Interviewer: The target is an antibiotic biosynthesis monooxygenase from Exiguobacterium: MIQLIARIKAHPGQAEQLAHVIEGVILPSRAESGCLTYQAHRAKNDTHVFYFYEQWRDQKAFDDHVASAHYQTYRTDSANLVSDRSLTFLQDVSK

The starting binder is a nanobody: EVQLVESGGGLVKPGGSLRLSCAASGFISSISAMAWFRQAPGKEREFVSAIRTSSDTYYADSVKGRFTISRDNAKNSLYLQMNSLRAEDTAVYYCAASLFSSDLIYLPGDYDYWGQGTLVTVSS

Modelled complex:
């Protein structure tokens, strides 16, 4: 299982536009057969910061997501809106 | 998962040289570009240099002619040769990698993975 948090920060003045672009990638990503969890959230104390919480069946499922048309469209549409991006891969604390 | 680990930072006198290294590990076959960024205290991260899988290289104007980016695909390592160092080059240097193939390489938002950074101090 592949588990990650993505942190995405908008340029000043671009947060609502970025929110709109992010909204468009959620349902197509959840529809992928390898998707176990796909959630997008906005930070309460900084409205320019968004978090994705994602779980994928395996590395192939994650690679298929990155190669997908909806992911590619999301990256293209958000490219000029995002000032900072990072991915953090996770493991369960209790395992 | 991709992990990036920088090394080679340190203290150097003006006019000196350092070579930074970034070892990439994990599932790296989908990386489309790698880059160096730097951050001085109280400033935002700024672009230093990038290299694409095509081996095309890019440099910030402030480092052209002094810094050279290179990659060793066999070792999955990125390098930054820094020559003629100046006090204004003092910063934490970060290695970055992108999963997305794009013409956009100059901003932190264009990159997905980040190293923890290595400190370069240029001081008399």
């Amino acid at each position: 299982m592949i588990q990650l948090i993505a942190r995405i920060k908008a340029h000043p003045g671009q947060a609502e536009q970025l929110a709109h672009v992010i909204e468009g990638v959620i349902l197509p990503s959840r529809a992928e057969s390898g998707c176990l969890t796909y959630q997008a959230h906005r930070a309460k104390n900084d409205t320019h910061v968004f978090y994705f919480y994602e779980q994928w069946r395996d590395q192939k499922a994650f690679d298929d997501h990155v190669a997908s048309a909806h992911y590619q469209t999301y990256r293209t549409d958000s490219a000029n809106l995002v000032s900072d991006r990072s991915l953090t891969f996770l493991q369960d604390v209790s395992k | 998962e991709v992990q990036l680990v920088e090394s080679g930072g340190g203290l150097v006198k003006p006019g000196g040289s350092l070579r930074l290294s970034c070892a990439a590990s994990g599932f790296i076959s989908s990386i489309s570009a790698m880059a160096w960024f730097r951050q001085a205290p109280g400033k935002e991260r700024e672009f230093v240099s990038a290299i694409r899988t095509s081996s095309d290289t890019y440099y910030a104007d402030s480092v052209k002619g002094r810094f050279t980016i290179s990659r060793d695909n066999a070792k999955n390592s990125l390098y930054l040769q820094m020559n003629s160092l100046r006090a204004e080059d003092t910063a934490v240097y970060y290695c970055a990698a992108s999963l997305f193939s794009s013409d956009l390489i100059y901003l932190p938002g264009d990159y997905d993975y980040w190293g923890q950074g290595t400190l370069v101090t240029v001081s008399s």

How does it sit?

Designer: Every structure and outcome here is computed, and none is measured. Numbering runs sequentially along each chain, without an antibody scheme.

The binder's CDR3 loop spans the target's helices and strands. On the helices, binder Leu99 rests against target Phe62, Phe100 against Gln72 and Arg75, and Leu104 against Ala79. Binder Asp112 pairs its backbone with target strand residue Leu87 and forms a salt bridge with Arg75, while binder Tyr113 covers target Leu87 and Phe89. From the binder's framework, Arg45 and Trp114 reach target Asp84 and Arg85.

Interviewer: What does p.Asp110Asn do in CDR3?

Designer: Predicted binding is improved, so this becomes the template, the design that further edits build on. The aspartate only grazes target Arg75 and Ala79, whereas the asparagine's backbone hydrogen-bonds to Arg75. The neutral amide may help indirectly, by letting the loop settle.

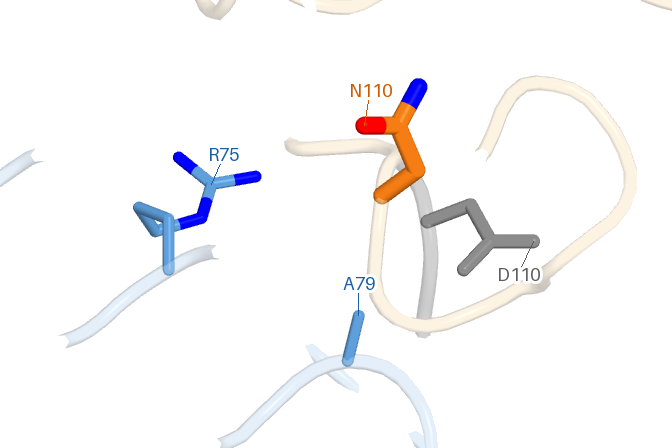
Edit p.Asp110Asn, with the old side chain gray, the new one orange, and target Arg75 and Ala79 blue. Dashes in these pictures mark polar contacts in a single prediction; only those that persist from model to model count as bonds in the text.

Interviewer: And p.Asp56Ser with p.Asn110Gln?

Designer: Computed binding goes up, and both join the template. Glutamine keeps the bond to target Arg75 and, being longer, also touches Ala79 and hydrogen-bonds to its backbone. Binder position 56, in CDR2, makes no lasting contact, but the two effects cannot be separated.

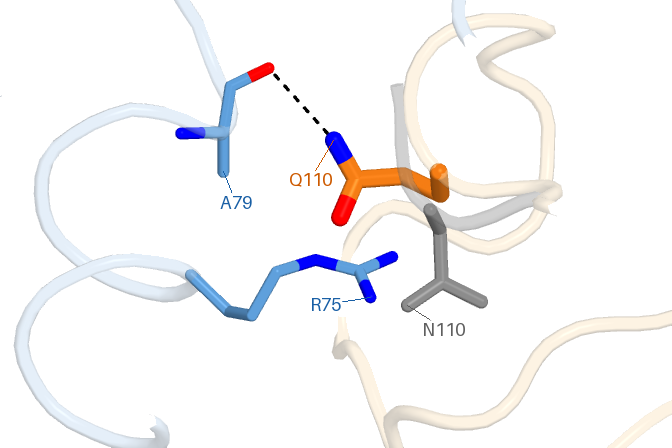
Edit p.Asn110Gln beside target Arg75 and Ala79.

Interviewer: What about p.Ser32Ala, p.Thr53Arg, p.Leu99Ile and p.Gln110Phe?

Designer: That set underperforms in silico and is dropped. Isoleucine trades target Val66 for Leu87, and phenylalanine loses glutamine's hold on target Ala79. The salt bridge to target Asp84 also goes, despite new packing elsewhere. The other two edited positions don't engage the target.

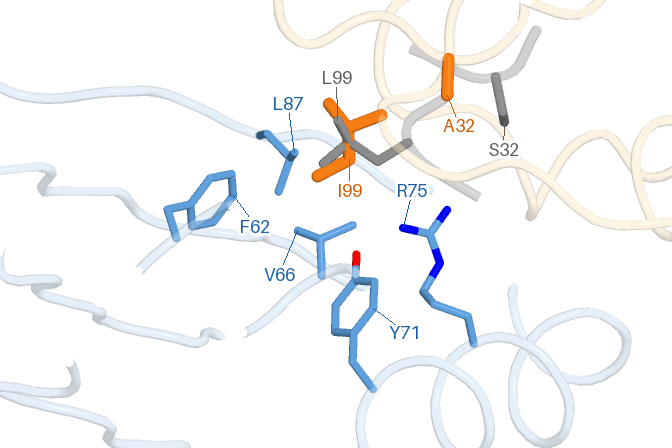
Edits p.Leu99Ile and p.Ser32Ala, with target Phe62, Val66 and Leu87.

Interviewer: How does p.Gln110Tyr fare alone?

Designer: It is predicted to weaken binding, so glutamine stays. The backbone bond to target Arg75 survives, but this position's contacts with Ala79 disappear. Although binder Leu107 picks up target Ala79 and Asn80, a bulky ring seems less suitable here than an amide.

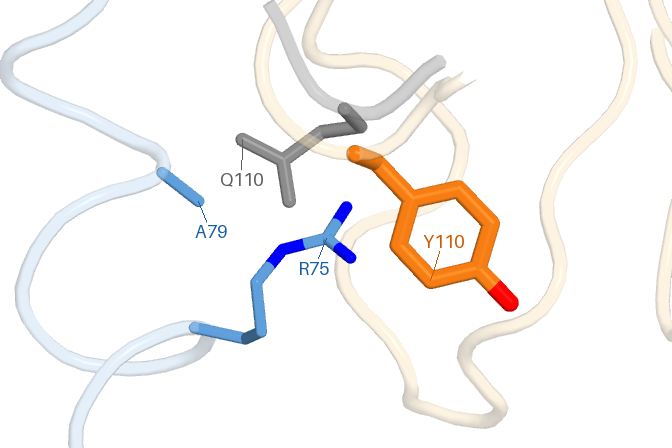
Edit p.Gln110Tyr near target Arg75 and Ala79.

Interviewer: What comes of p.Ser29His, p.Ser30Lys, p.Pro108Ser and p.Gly109Ala?

Designer: Predicted binding is greatly reduced, and the template stands. In the template, binder Ser30 in CDR1 hydrogen-bonds to target Asp63, and the Gly109 backbone to target Arg85. The variant cannot be placed reliably, so its contacts are unknown.

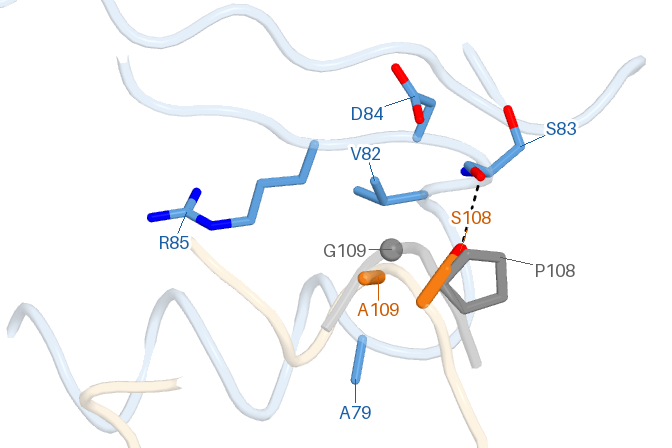
Edits p.Gly109Ala and p.Pro108Ser, with target Val82, Ser83 and Arg85.

Interviewer: And p.Gly109Phe with p.Tyr111Gln?

Designer: This is expected to be a much weaker binder and is set aside. No dependable pose emerges. Binder Tyr111 only brushes target Arg75 and Arg85 in the template, so I suspect the ring replacing glycine, though this step cannot isolate it.

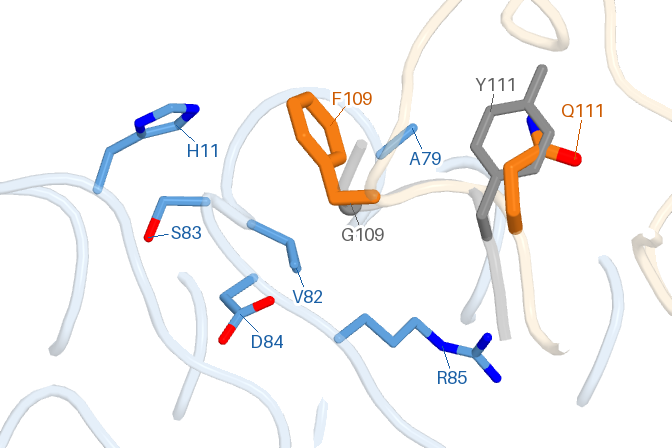
Edits p.Gly109Phe and p.Tyr111Gln, with target Ala79, Val82 and Arg85.

Interviewer: Next come p.Ile28Thr, p.Arg52Leu, p.Asp103Ser and p.Tyr106Arg.

Designer: Computed binding goes down sharply, and none is kept. None of the original residues touches the target steadily. Threonine adds a hydrogen bond to target Gln59, and binder Ser29 gains bonds too, while binder Gln110 loses its bond to target Ala79. These contacts don't explain so large a fall.

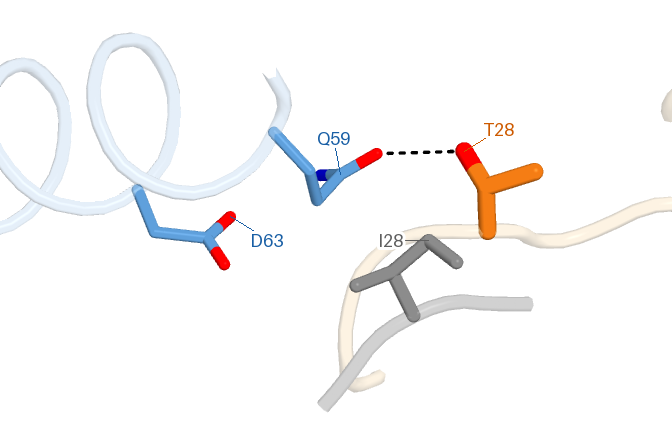
Edit p.Ile28Thr beside target Gln59 and Asp63.

Interviewer: What about p.Ser98Thr, p.Pro108Leu, p.Tyr111Asn and p.Asp112Glu, all in CDR3?

Designer: They are predicted to weaken binding greatly and are discarded. The first three positions make only glancing contact in the template, but binder Asp112 holds both target Arg75 and Leu87. Glutamate keeps the charge, yet its extra carbon might upset that geometry. With four edits and an uncertain pose, that remains a guess.

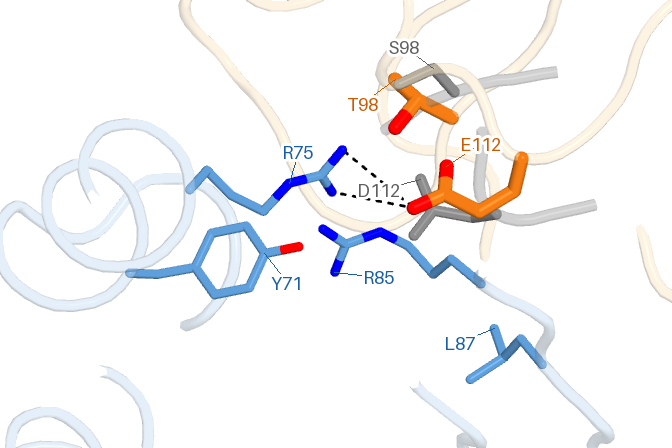
Edits p.Asp112Glu and p.Ser98Thr, with target Arg75, Arg85 and Leu87.

Interviewer: What does p.Tyr106Arg do by itself?

Designer: Predicted binding is essentially unchanged, and the template keeps tyrosine. Neither side chain engages the target from this CDR3 position. The loss in the earlier set containing it therefore probably involves the other edits or their combination.

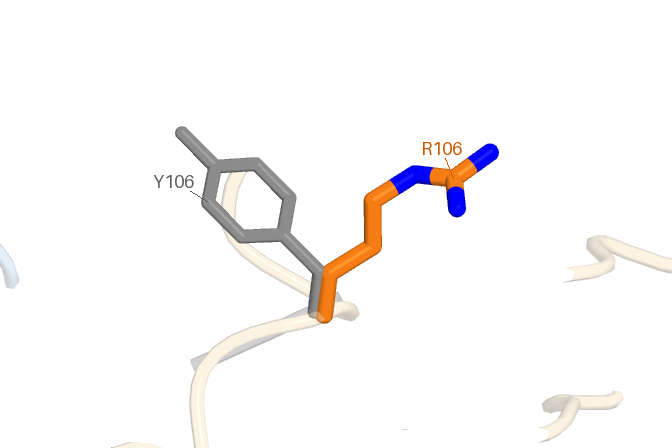
Edit p.Tyr106Arg, with no target residue close enough to draw.

Interviewer: And p.Gly109Tyr by itself?

Designer: It underperforms heavily in silico, so glycine remains. The template's backbone bond to target Arg85 gives way to an uncertain placement. Glycine has no side chain and permits unusual backbone angles, either of which may let the loop lie close to the target strand.

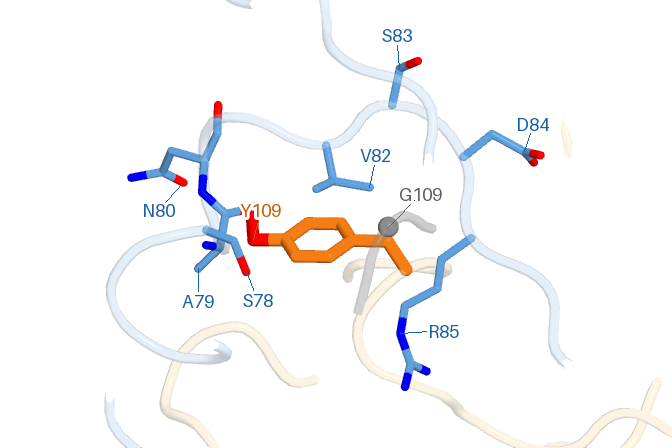
Edit p.Gly109Tyr, with target Ala79, Val82, Ser83 and Arg85.

Interviewer: How about p.Ser55Gly, p.Phe100Met, p.Ile105Val and p.Gln110Asn?

Designer: This variant outperforms the template in silico and replaces it. Methionine keeps target Gln72 and Arg75 while exchanging Thr76 for Tyr71, so a flexible chain may fit this helix better. Asparagine retains the Arg75 bond but releases Ala79. Binder Leu104 shifts from target Ala79 to Thr76, and binder Leu107 settles onto target Ala79 and Asn80. Binder positions 55 and 105 make no lasting contact, though no single edit can take the credit.

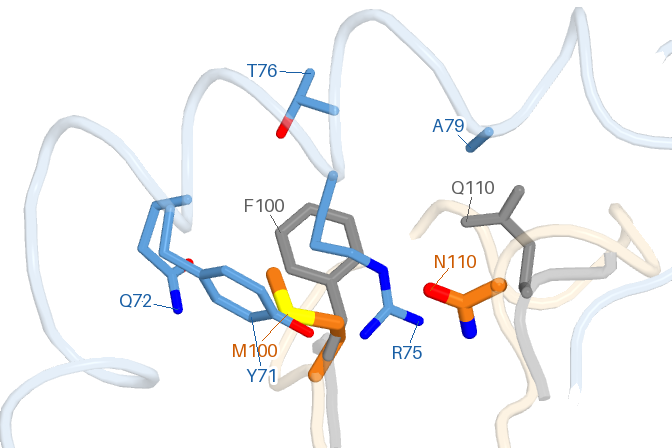
Edits p.Phe100Met and p.Gln110Asn, with target Tyr71, Gln72, Arg75 and Ala79.

Interviewer: What follows from p.Gly109Asp, p.Tyr111His, p.Asp112Thr and p.Tyr113Asp?

Designer: Computed binding goes down steeply, and the set is dropped. Its pose is unreliable, but threonine cannot form the salt bridge with target Arg75, and aspartate is a poor replacement for a ring over hydrophobic target Leu87 and Phe89. Losing binder Gly109 could also be enough.

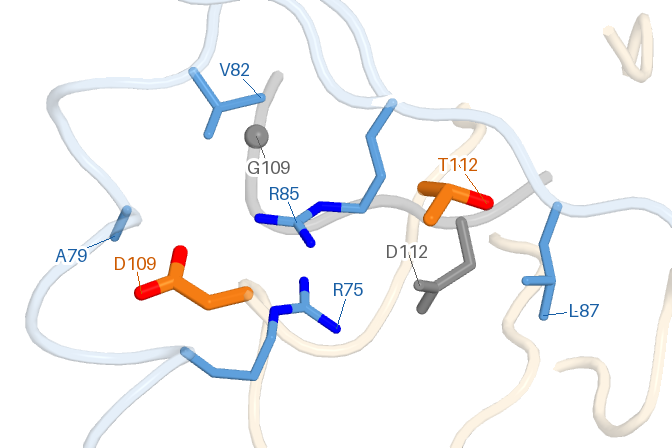
Edits p.Asp112Thr and p.Gly109Asp, with target Arg75, Arg85 and Leu87.

Interviewer: And p.Leu99Ala alone?

Designer: Predicted binding is sharply reduced, so leucine stays. It lies against target Phe62 and Val66, whereas alanine scarcely reaches Val66. Binder Met100 also loses target Tyr71. A methyl group seems too small to cover this hydrophobic patch.

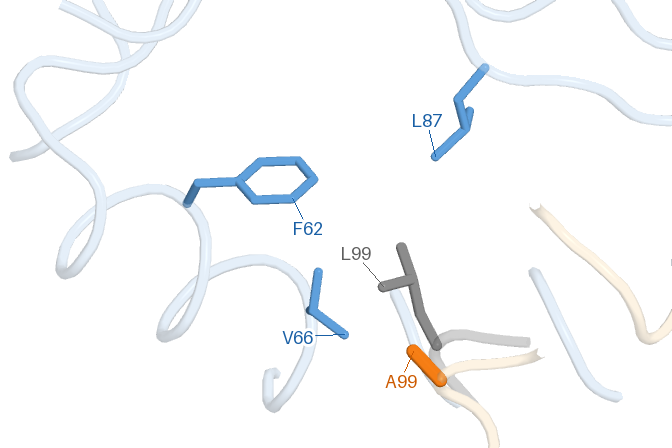
Edit p.Leu99Ala, with target Phe62, Val66 and Leu87.

Interviewer: What about p.Ser98Gln, p.Gly109Trp, p.Asp112Gln and p.Tyr113Asn?

Designer: The result is expected to be a far weaker binder and isn't kept. It has no trustworthy placement. The edits remove the glycine, the charge facing target Arg75 and the ring over target Leu87 and Phe89, and any of these could contribute.

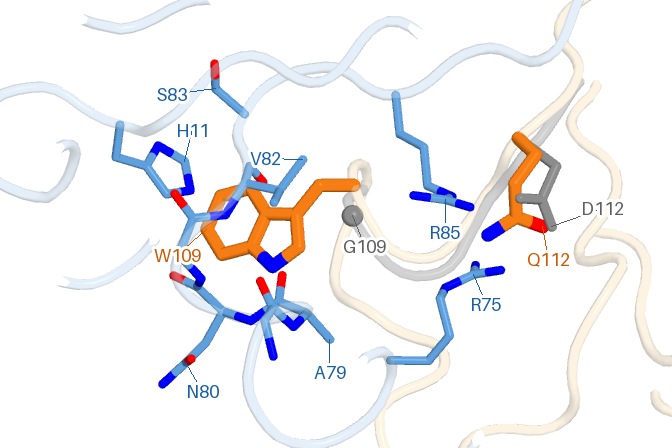
Edits p.Gly109Trp and p.Asp112Gln, laid onto the template's pose, with target Arg75, Ala79 and Arg85.

Interviewer: How do p.Ile28Thr, p.Arg52Gly, p.Met100Leu and p.Tyr106Arg fare?

Designer: They underperform in silico, leaving the template as it is. Leucine keeps target Tyr71 and Arg75 but loses Gln72, perhaps because a branched chain adapts less readily. That said, the cause isn't isolated. Binder Thr28 and Ser29 gain hydrogen bonds to target Gln59, and Ser29 another to Asp63, while binder positions 52 and 106 remain unengaged.

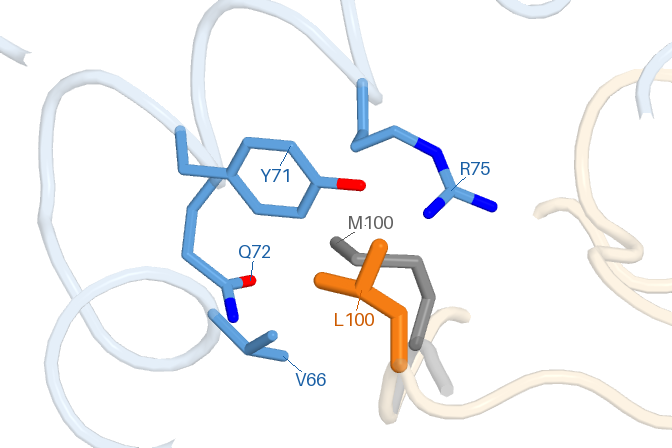
Edit p.Met100Leu, with target Tyr71, Gln72 and Arg75.

Interviewer: What does p.Leu99Glu do?

Designer: It is predicted to weaken binding severely and is rejected. Leucine's packing gives way to faint contact with target Phe62, Val66 and Leu87. Glutamate has the length that alanine lacks, but its charge probably doesn't suit these nonpolar neighbors.

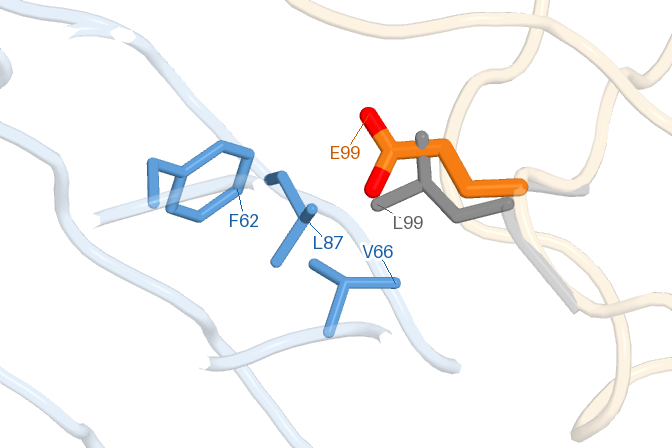
Edit p.Leu99Glu, with target Phe62, Val66 and Leu87.

Interviewer: And p.Met100Leu, p.Leu107Arg, p.Asn110Thr and p.Tyr113Phe?

Designer: Computed binding goes down, so none carries forward. Leucine at 100 keeps only target Arg75. Arginine at 107 hydrogen-bonds to target Asn80 but gives up Ala79, while threonine and phenylalanine preserve their predecessors' contacts. Elsewhere, the binder gains backbone bonds to target Gln72 and loses a bond to Ser83. The reduced packing on the helix may outweigh the new bonds.

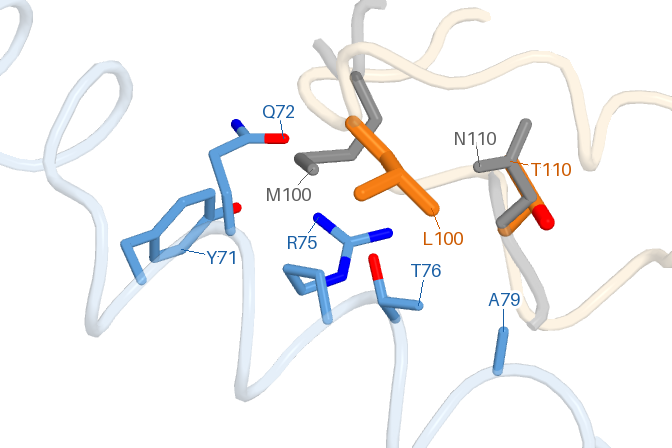
Edits p.Met100Leu and p.Asn110Thr, with target Tyr71, Gln72, Arg75 and Ala79.

Interviewer: What comes of p.Leu107Arg, p.Asn110His, p.Asp112Glu and p.Tyr113Arg?

Designer: Predicted binding is greatly reduced, and the template stands. How the variant sits is unclear. Lengthening binder Asp112 may disturb its hold on target Arg75 and Leu87, and arginine puts a charge where tyrosine covers target Leu87 and Phe89, but neither is tested alone.

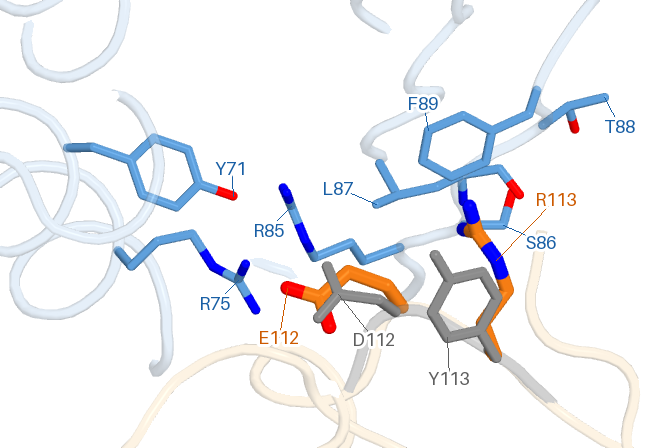
Edits p.Asp112Glu and p.Tyr113Arg, laid onto the template's pose, with target Arg75, Leu87 and Phe89.

Interviewer: Which design comes out best overall?

Designer: The one carrying p.Ser55Gly, p.Asp56Ser, p.Phe100Met, p.Ile105Val and p.Asp110Asn relative to the start: EVQLVESGGGLVKPGGSLRLSCAASGFISSISAMAWFRQAPGKEREFVSAIRTSGSTYYADSVKGRFTISRDNAKNSLYLQMNSLRAEDTAVYYCAASLMSSDLVYLPGNYDYWGQGTLVTVSS

It is expected to be a far stronger binder than the starting design, with moderate confidence in its modelled interface.

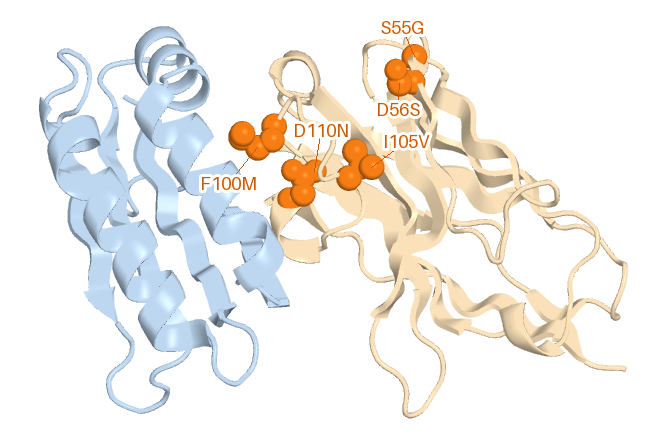
The whole final complex, with the target pale blue, the binder pale orange, and side chains that differ from the start as orange spheres.

Interviewer: So what does this target want from a binder?

Designer: On the helices, the predictions favor nonpolar side chains: binder Leu99 on target Phe62 and Val66, Leu104 on Thr76, Leu107 on Ala79 and Asn80, and probably flexible Met100 along Tyr71, Gln72 and Arg75. At binder position 110 they favor a neutral amide over an acid or a ring.

Along the strands, they favor keeping binder Gly109, with framework Arg45 and Trp114 holding target Asp84 and Arg85. Binder Asp112, linking target Arg75 and Leu87, and an aromatic ring at binder position 113 also look important, though they change only alongside other edits. The clearest things to avoid are replacing that glycine and putting a tiny or acidic residue at binder position 99.